A Helical Minibinder Against Caulobacter CheW

A leucine set in a proline-rich loop marks the site studied here on the chemotaxis protein CheW from Caulobacter. Beside the loop, strands present valine and isoleucine, along with polar side chains. Every structure and outcome described here was computed, and none was measured.

Target sequence: MSARDYVTLRVGGHLFGLDALVVHDVFYPRNITPVPLAPPEIIGVLNLRGRIVTAVCARARLAMKPRDPAARPAKAVGLELGGDHYGLVVDEVESVVKLDPVDLIPPPDNLPVRWAEIIPGVFRLPEGLLVVLDASKLITGGAGHYGAAA

Starting binder, 93 residues: NFLNRQLRYLKRAIEKIFKKDNKAKDEVIELLKDFKDGMKKLFEKVGFSDKGRIFKEVFSELIDSVKNENSADDIIEKLEKYFKKIERRLYNQ

A model of the two together, with the target as the first chain:
Amino acid sequence: MSARDYVTLRVGGHLFGLDALVVHDVFYPRNITPVPLAPPEIIGVLNLRGRIVTAVCARARLAMKPRDPAARPAKAVGLELGGDHYGLVVDEVESVVKLDPVDLIPPPDNLPVRWAEIIPGVFRLPEGLLVVLDASKLITGGAGHYGAAA
Amino acid sequence: NFLNRQLRYLKRAIEKIFKKDNKAKDEVIELLKDFKDGMKKLFEKVGFSDKGRIFKEVFSELIDSVKNENSADDIIEKLEKYFKKIERRLYNQ
Repeated sequence: MSARDYVTLRVGGHLFGLDALVVHDVFYPRNITPVPLAPPEIIGVLNLRGRIVTAVCARARLAMKPRDPAARPAKAVGLELGGDHYGLVVDEVESVVKLDPVDLIPPPDNLPVRWAEIIPGVFRLPEGLLVVLDASKLITGGAGHYGAAA
Repeated sequence: NFLNRQLRYLKRAIEKIFKKDNKAKDEVIELLKDFKDGMKKLFEKVGFSDKGRIFKEVFSELIDSVKNENSADDIIEKLEKYFKKIERRLYNQ
């Protein structure tokens, strides 16, 4: 009923939002170790203050091309889902905005089809669309397009 | 949790092997051995060498137990049992 806080992120030039209640931390992911048999969107694991954190590539989950290796260092948004700790690796973490869920509208049909599975809706902002992500589906949902050869 | 994801990845890999050849147990054993070593190395690299040693110990018992199984379903059942044992040993609450 009341407004909610959203953490805003950049991935592939698009502006996304996550419910701030599920975001525990923002950090630079370092010293990532590959995970045996993991699908490609799982970059690996790292130790963050004594906890194993699983690094998940947002670009891969959203069917985007990999980051330019010369780009600014990626950031990660720390999440806890189902008792597990995740780091969602994004291009940038920008701000926190307060928005009313009643203003959430369906995603426009010009968004990629596979985004529809992980996007409950969007907000119209003066600066453009804020595309809301369902953290659970983004982290644990379907195969994305990674799984061809793997 | 982290171990449950590892179990899921391993189940999928085993099911793929048996879909190609339902008598490919030697390939599954090789996969399990490689997975064991990879997970031990992972724990070592993230600063949990004791957990890596424990994982290797219990997973070696699993590999020995699986040698007598021939179906994907039976192997997966053993995997689930041994992953619960690993969880207890690693997080000995």

The binder met the site mainly through two helices. On the first, Phe2 rested on target Val45 and Ile52, Arg5 reached target Thr54, Asp84 and Tyr86, and Tyr9 lay along the target loop from Leu37 to Pro39. The second helix ran from that leucine toward target Asn47. In each round, a script made swaps in the parent, the best design so far. Swapped residues always belong to the binder.

Round 1. Phe2 to Tyr, Lys16 to Asn and Leu31 to Phe gave a far poorer predicted binder. The variant could not be placed reliably, so its contacts were unknown. In the parent, Phe2 covered target Val45 and Ile52, Leu31 met target Leu37, and Lys16 was peripheral. An added hydroxyl or a bulkier ring may have disturbed these nonpolar contacts, but the effects could not be separated.

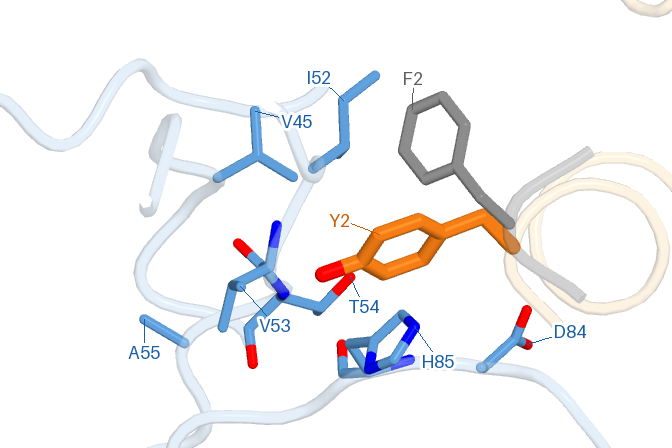
Phe2 to Tyr, laid onto the parent's pose near target Val45, Ile52 and Asp84, with the old side chain gray, the new one orange and target residues blue. Dashes in these pictures mark polar contacts in a single prediction; some don't hold up in repeat predictions, and the text doesn't count them.

Round 2. With Phe2 to Asn, Gln6 to Leu and Lys45 to Ser, the design underperformed badly in silico and had no dependable binding mode. Gln6 had only grazed the target loop, while Lys45 had leaned on target Thr33. A small amide would be a poor cover for the hydrophobic patch under Phe2, making that swap a plausible but unproven cause.

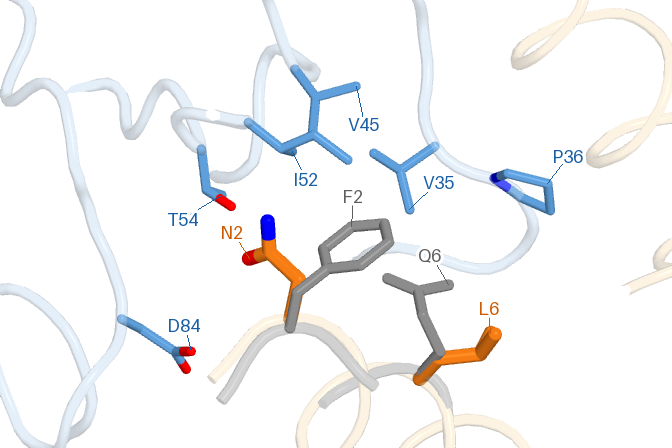
Phe2 to Asn and Gln6 to Leu, laid onto the parent's pose near target Val35, Pro36, Val45 and Ile52.

Round 3. Phe48 to Val was expected to hurt binding. From the loop after the second helix, the phenyl ring had pressed against target Ile52, which valine scarcely reached. Binder Phe2 also lost touch with target Val45. The shorter side chain apparently left this nonpolar surface less well covered.

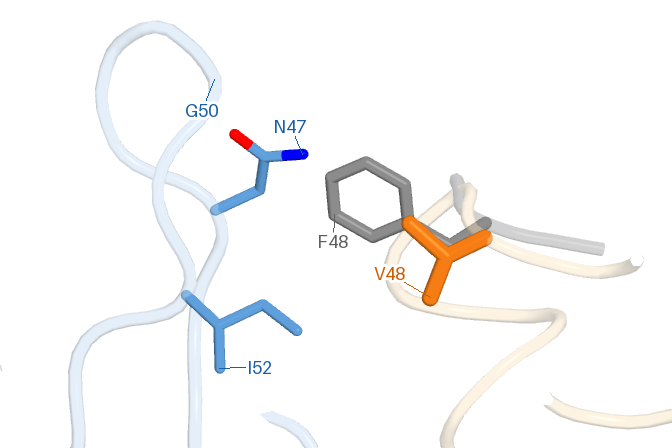
Phe48 to Val beside target Asn47, Gly50 and Ile52.

Round 4. Leu42 to Tyr was predicted to diminish binding sharply. This second-helix leucine had nestled among target Thr33, Val35 and Val45, whereas the variant found no convincing placement. A rigid, hydroxyl-tipped ring was probably ill suited to a space that fitted an aliphatic chain.

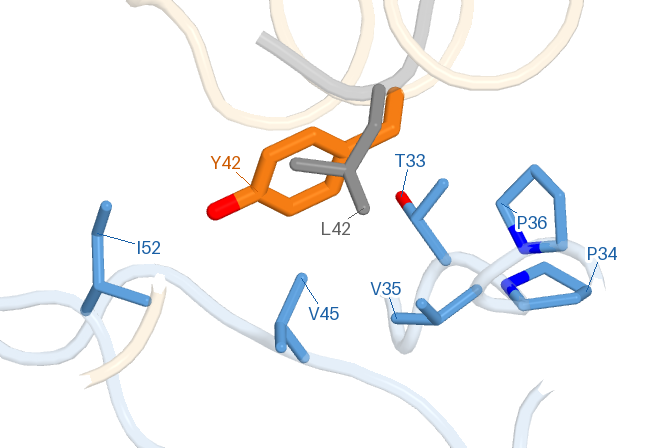
Leu42 to Tyr among target Thr33, Val35 and Val45.

Round 5. Asn1 to Lys, Tyr9 to Leu and Leu42 to Tyr together made a far poorer predicted binder, with no trustworthy pose. Asn1 had made a backbone hydrogen bond to target Asp84, and Tyr9 had lain across the target loop. Tyr42 alone had already caused a similar decline, so little could be learned about the other swaps.

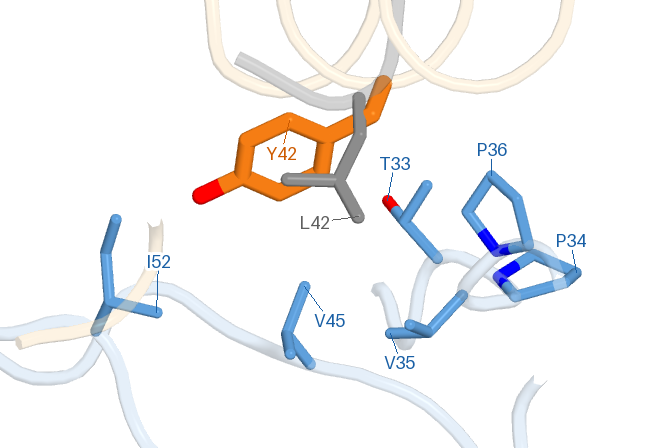
Leu42 to Tyr, shown with target Thr33, Pro34, Val35 and Val45.

Round 6. The variant with Arg5 to Leu, Tyr9 to Trp and Phe43 to Ser underperformed in silico. Leucine could not reproduce the arginine's hydrogen bonds to target Thr54 and Tyr86 or its salt bridge to target Asp84. Trp9 kept the loop contacts and added target Ile42 and Tyr146, while Ser43 gave up a faint contact with target Ile52. The polar losses may have outweighed the wider aromatic coverage. The starting design remained the parent.

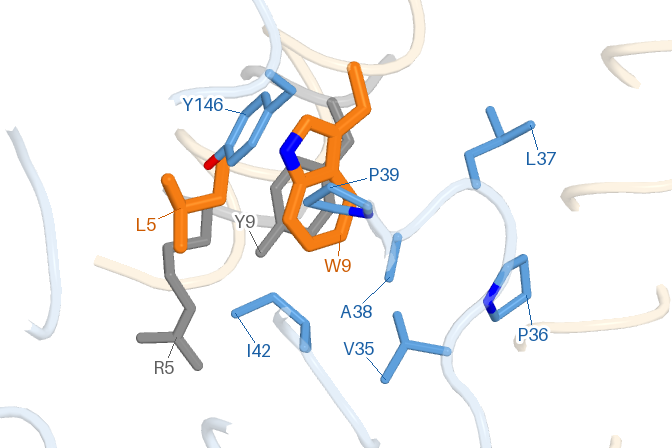
Tyr9 to Trp and Arg5 to Leu near target Leu37, Pro39, Ile42 and Tyr146.

Round 7. Glu87 to Tyr was predicted to boost binding, and the variant became the parent. Neither side chain, on the fourth helix, held any lasting contact with the target. Elsewhere, binder Gln6 gained a hydrogen bond to the backbone of target Pro36, and binder Phe2 drew away from target Val45. The contacts did not clearly explain the gain.

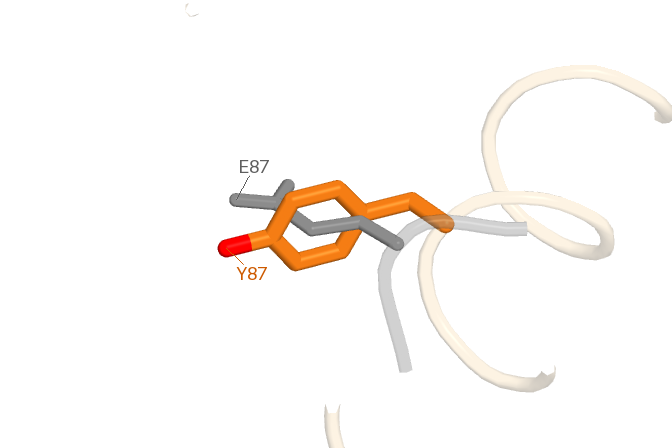
Glu87 to Tyr, with no target residue near enough to be drawn.

Round 8. Asn1 to Ser, Arg12 to Ala, Leu42 to Met and Val46 to Ile produced a better predicted binder, and all were carried forward. Met42 retained the leucine's partners. Ile46 kept the valine's contacts with target Leu46 and Ile52 and its backbone hydrogen bond to target Asn47, and also reached target Val45. Binder Phe48 spread onto target Asn47 and Gly50. Position 12 stayed clear of the target, while Ser1 only brushed target Asp84 and binder Arg5 lost its salt bridge there. Fuller nonpolar packing was a likely benefit, though no swap was tested alone.

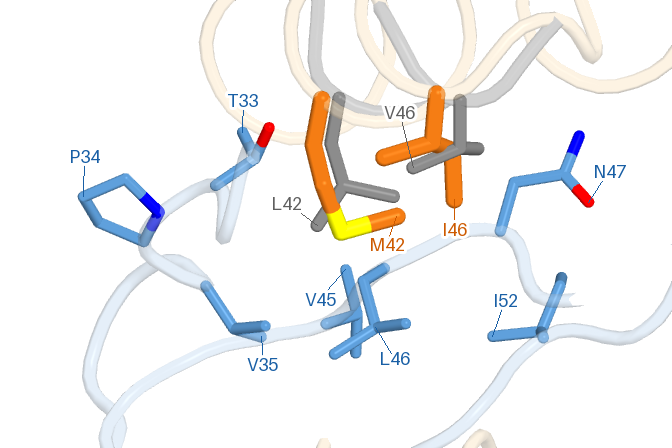
Val46 to Ile and Leu42 to Met against target Thr33, Val35, Val45, Leu46, Asn47 and Ile52.

Round 9. Carrying Arg5 to Gln, Met39 to Ser and Gln93 to Asn, the design outperformed the parent in silico and replaced it. Arg5 had been left hydrogen bonding to target Thr54. Gln5 bonded to both Thr54 and Asp84 and lay against Thr54 and Tyr86, as suits an amide that can donate and accept. Ser39 largely gave up the methionine's contact with target Pro36, and position 93 remained off the interface. Binder Tyr9 gained target Val35, and binder Ala13 took over from Leu10 at target Leu37. Glutamine may have driven the improvement, but the credit belonged to the set.

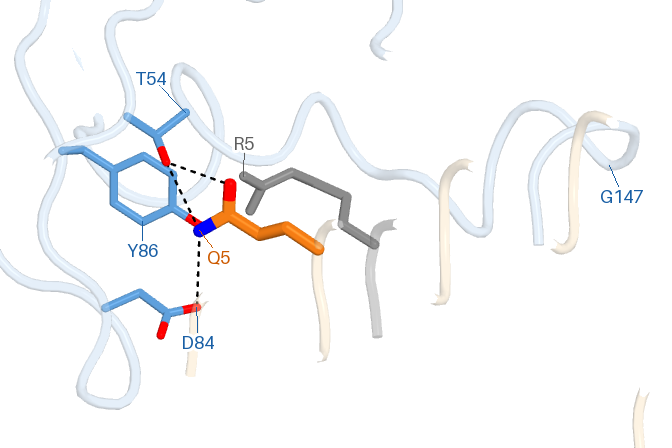
Arg5 to Gln beside target Thr54, Asp84 and Tyr86.

Round 10. Ser39 to Thr was expected to hurt binding severely. Both side chains merely skimmed target Pro36, yet binder Phe2 and Gln5 lost their hydrogen bonds to target Asp84, and Gln5 no longer nestled against target Thr54. Size alone was an unlikely cause, since methionine had been accommodated earlier. Threonine's branching near the backbone may have unsettled the helix, but the local contacts offered no answer.

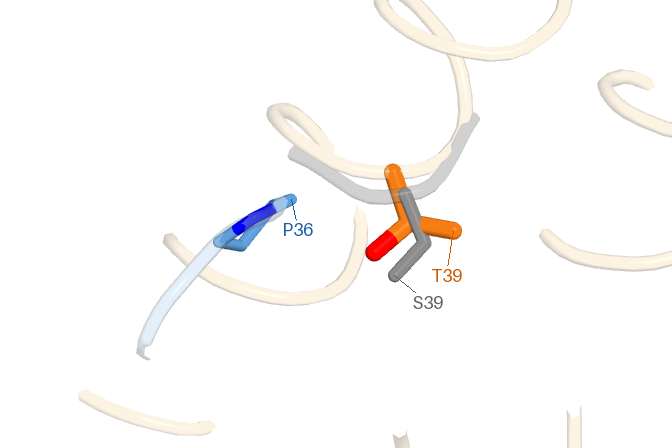
Ser39 to Thr next to target Pro36.

Round 11. Gln5 to Lys yielded a far poorer predicted binder. Glutamine had engaged target Thr54, Asp84 and Tyr86, while the lysine variant had no credible docked arrangement. Positive charge by itself was probably not the obstacle, as arginine had served here. Lysine lacks the flat, branched polar end that arginine and glutamine share, which may have mattered for bridging these residues.

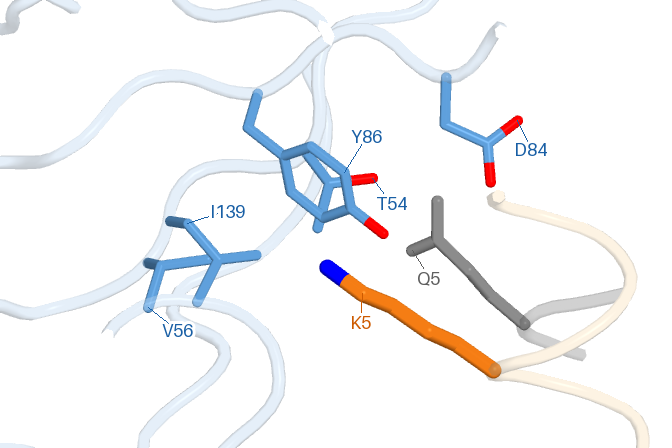
Gln5 to Lys, laid onto the parent's pose near target Thr54, Asp84 and Tyr86.

Round 12. Lys19 to Glu, Asn22 to Asp, Asn70 to Lys and Arg88 to Tyr left predicted binding about the same, and the parent was kept. None of these positions engaged the target before or after, which probably explained why the altered charges mattered so little.

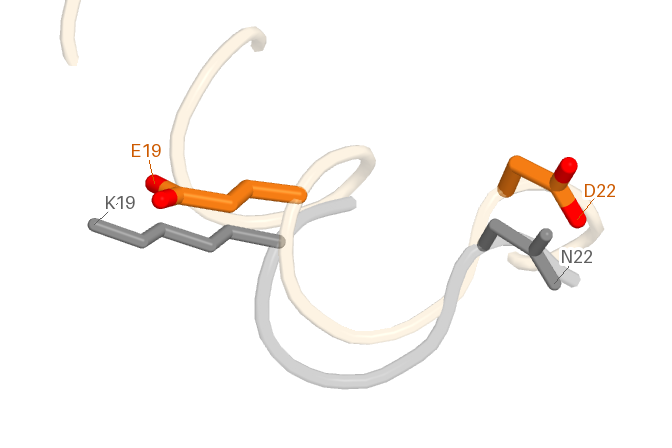
Lys19 to Glu and Asn22 to Asp, with no target residue within drawing range.

Round 13. Ala24 to Pro made no real difference in silico and was not adopted. This loop position lay away from the target with either residue. The hydrogen bond from binder Gln5 to target Asp84 disappeared, suggesting that this bond was dispensable by itself.

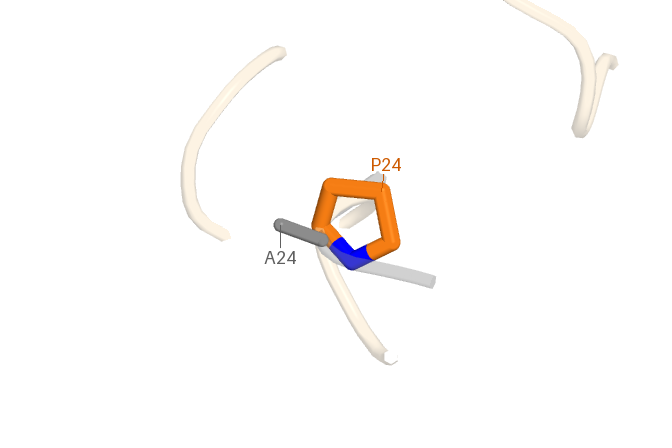
Ala24 to Pro, with no target residue close enough to show.

Round 14. Arg8 to Gln, Glu15 to Tyr, Leu31 to Phe and Phe35 to His were together predicted to diminish binding greatly. Phe31 lost the leucine's contact with target Leu37, and His35 kept Leu37 but let go of target Pro36. Positions 8 and 15 had contributed little or no contact. The binder shifted, and Phe2 and Gln5 lost hydrogen bonds to target Asp84 and Thr54, respectively. A poorer nonpolar fit around the target loop may have set off the movement.

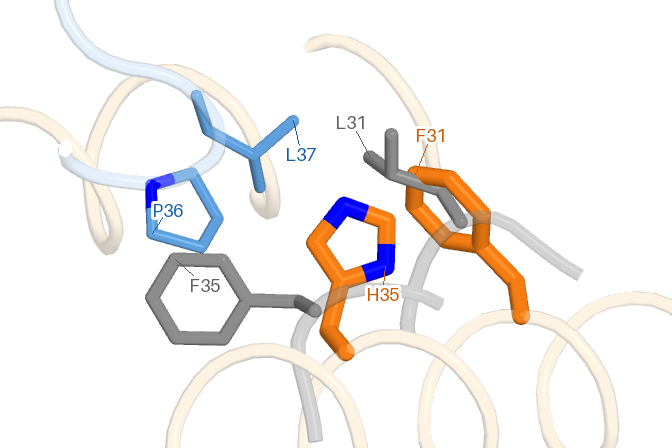
Phe35 to His and Leu31 to Phe near target Pro36 and Leu37.

Round 15. Combining Arg8 to Val, Leu31 to Ile and Met42 to Ser gave a poorer predicted binder. Ser42 hydrogen bonded to the backbone of target Pro34 but abandoned the methionine's contacts with target Thr33, Val35 and Val45. Ile31 hardly reached target Leu37, Val8 lost a glancing contact with target Tyr86, and binder Phe2 and Gln5 released target Asp84. The new polar bond apparently could not repay these losses.

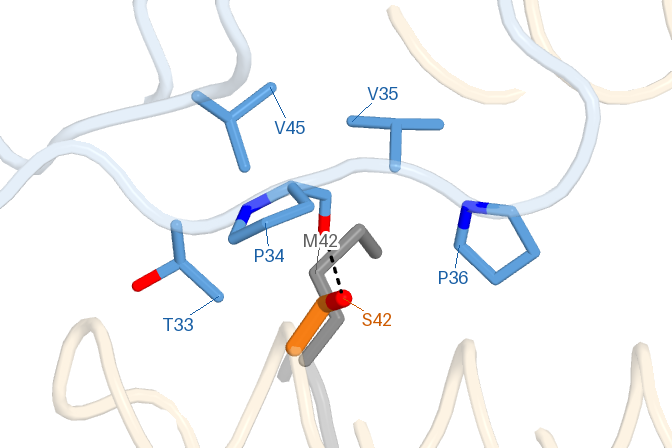
Met42 to Ser among target Thr33, Pro34, Val35 and Val45.

Round 16. Gly38 to Ala was expected neither to help nor to hurt, and the parent stayed. The added methyl on the second helix firmed up a marginal contact with target Pro36, while binder Gln5 lost its bond to target Asp84. There seemed to be room for alanine but no net reward.

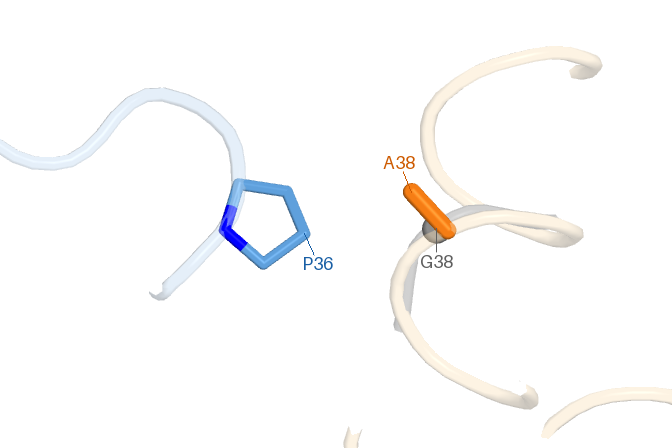
Gly38 to Ala beside target Pro36.

Round 17. Ser39 to Glu underperformed in silico. Glutamate made fuller contact with target Pro36 than serine had, but binder Gln5 loosened from target Thr54 and Asp84, and binder Leu10 displaced Ala13 at target Leu37. A carboxylate may have been unwelcome beside the nonpolar proline, where uncharged methionine had been tolerated.

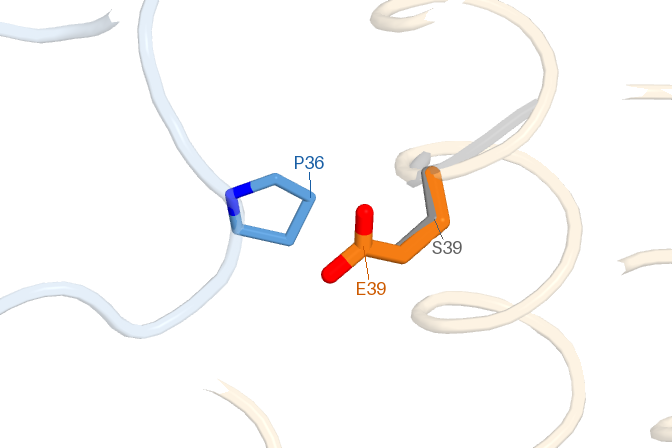
Ser39 to Glu beside target Pro36.

The best design was that of round 9, which also carried the swaps from rounds 7 and 8. It was a far better predicted binder than the start, with a confidently modelled interface.

Final binder: SFLNQQLRYLKAAIEKIFKKDNKAKDEVIELLKDFKDGSKKMFEKIGFSDKGRIFKEVFSELIDSVKNENSADDIIEKLEKYFKKIYRRLYNN

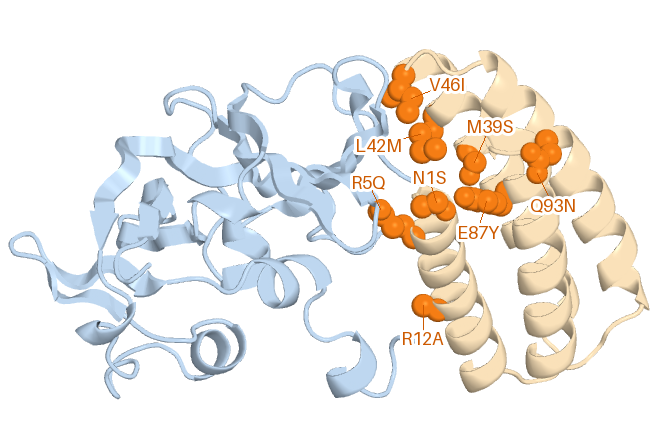
The whole final complex, with the target pale blue, the binder pale orange and side chains that differ from the start as orange spheres.

For this target, the predictions favored broad nonpolar coverage with a polar anchor at one edge. Binder Tyr9, Ala13, Leu31 and Phe35 surrounded target Leu37 and its loop. Phe2, Phe43, Ile46 and Phe48 gathered on target Ile52, with a large ring preferred over valine at position 48. Position 42 suited a flexible hydrophobic chain, methionine or leucine, against target Thr33, Val35 and Val45. At position 5, glutamine or arginine could hydrogen bond to target Thr54 and lie against target Tyr86. Backbone hydrogen bonds to target Asp84 and Asn47 secured the ends of the interface.

The predictions argued most directly against tyrosine at binder position 42, lysine at 5, valine at 48, and threonine or glutamate in place of Ser39. Replacing Phe2, Leu31 or Phe35, or putting leucine at 5 or serine at 42, was disfavored only in combination with other swaps. Positions away from the interface were mostly tolerant, although Tyr87 showed that they could still influence predicted binding.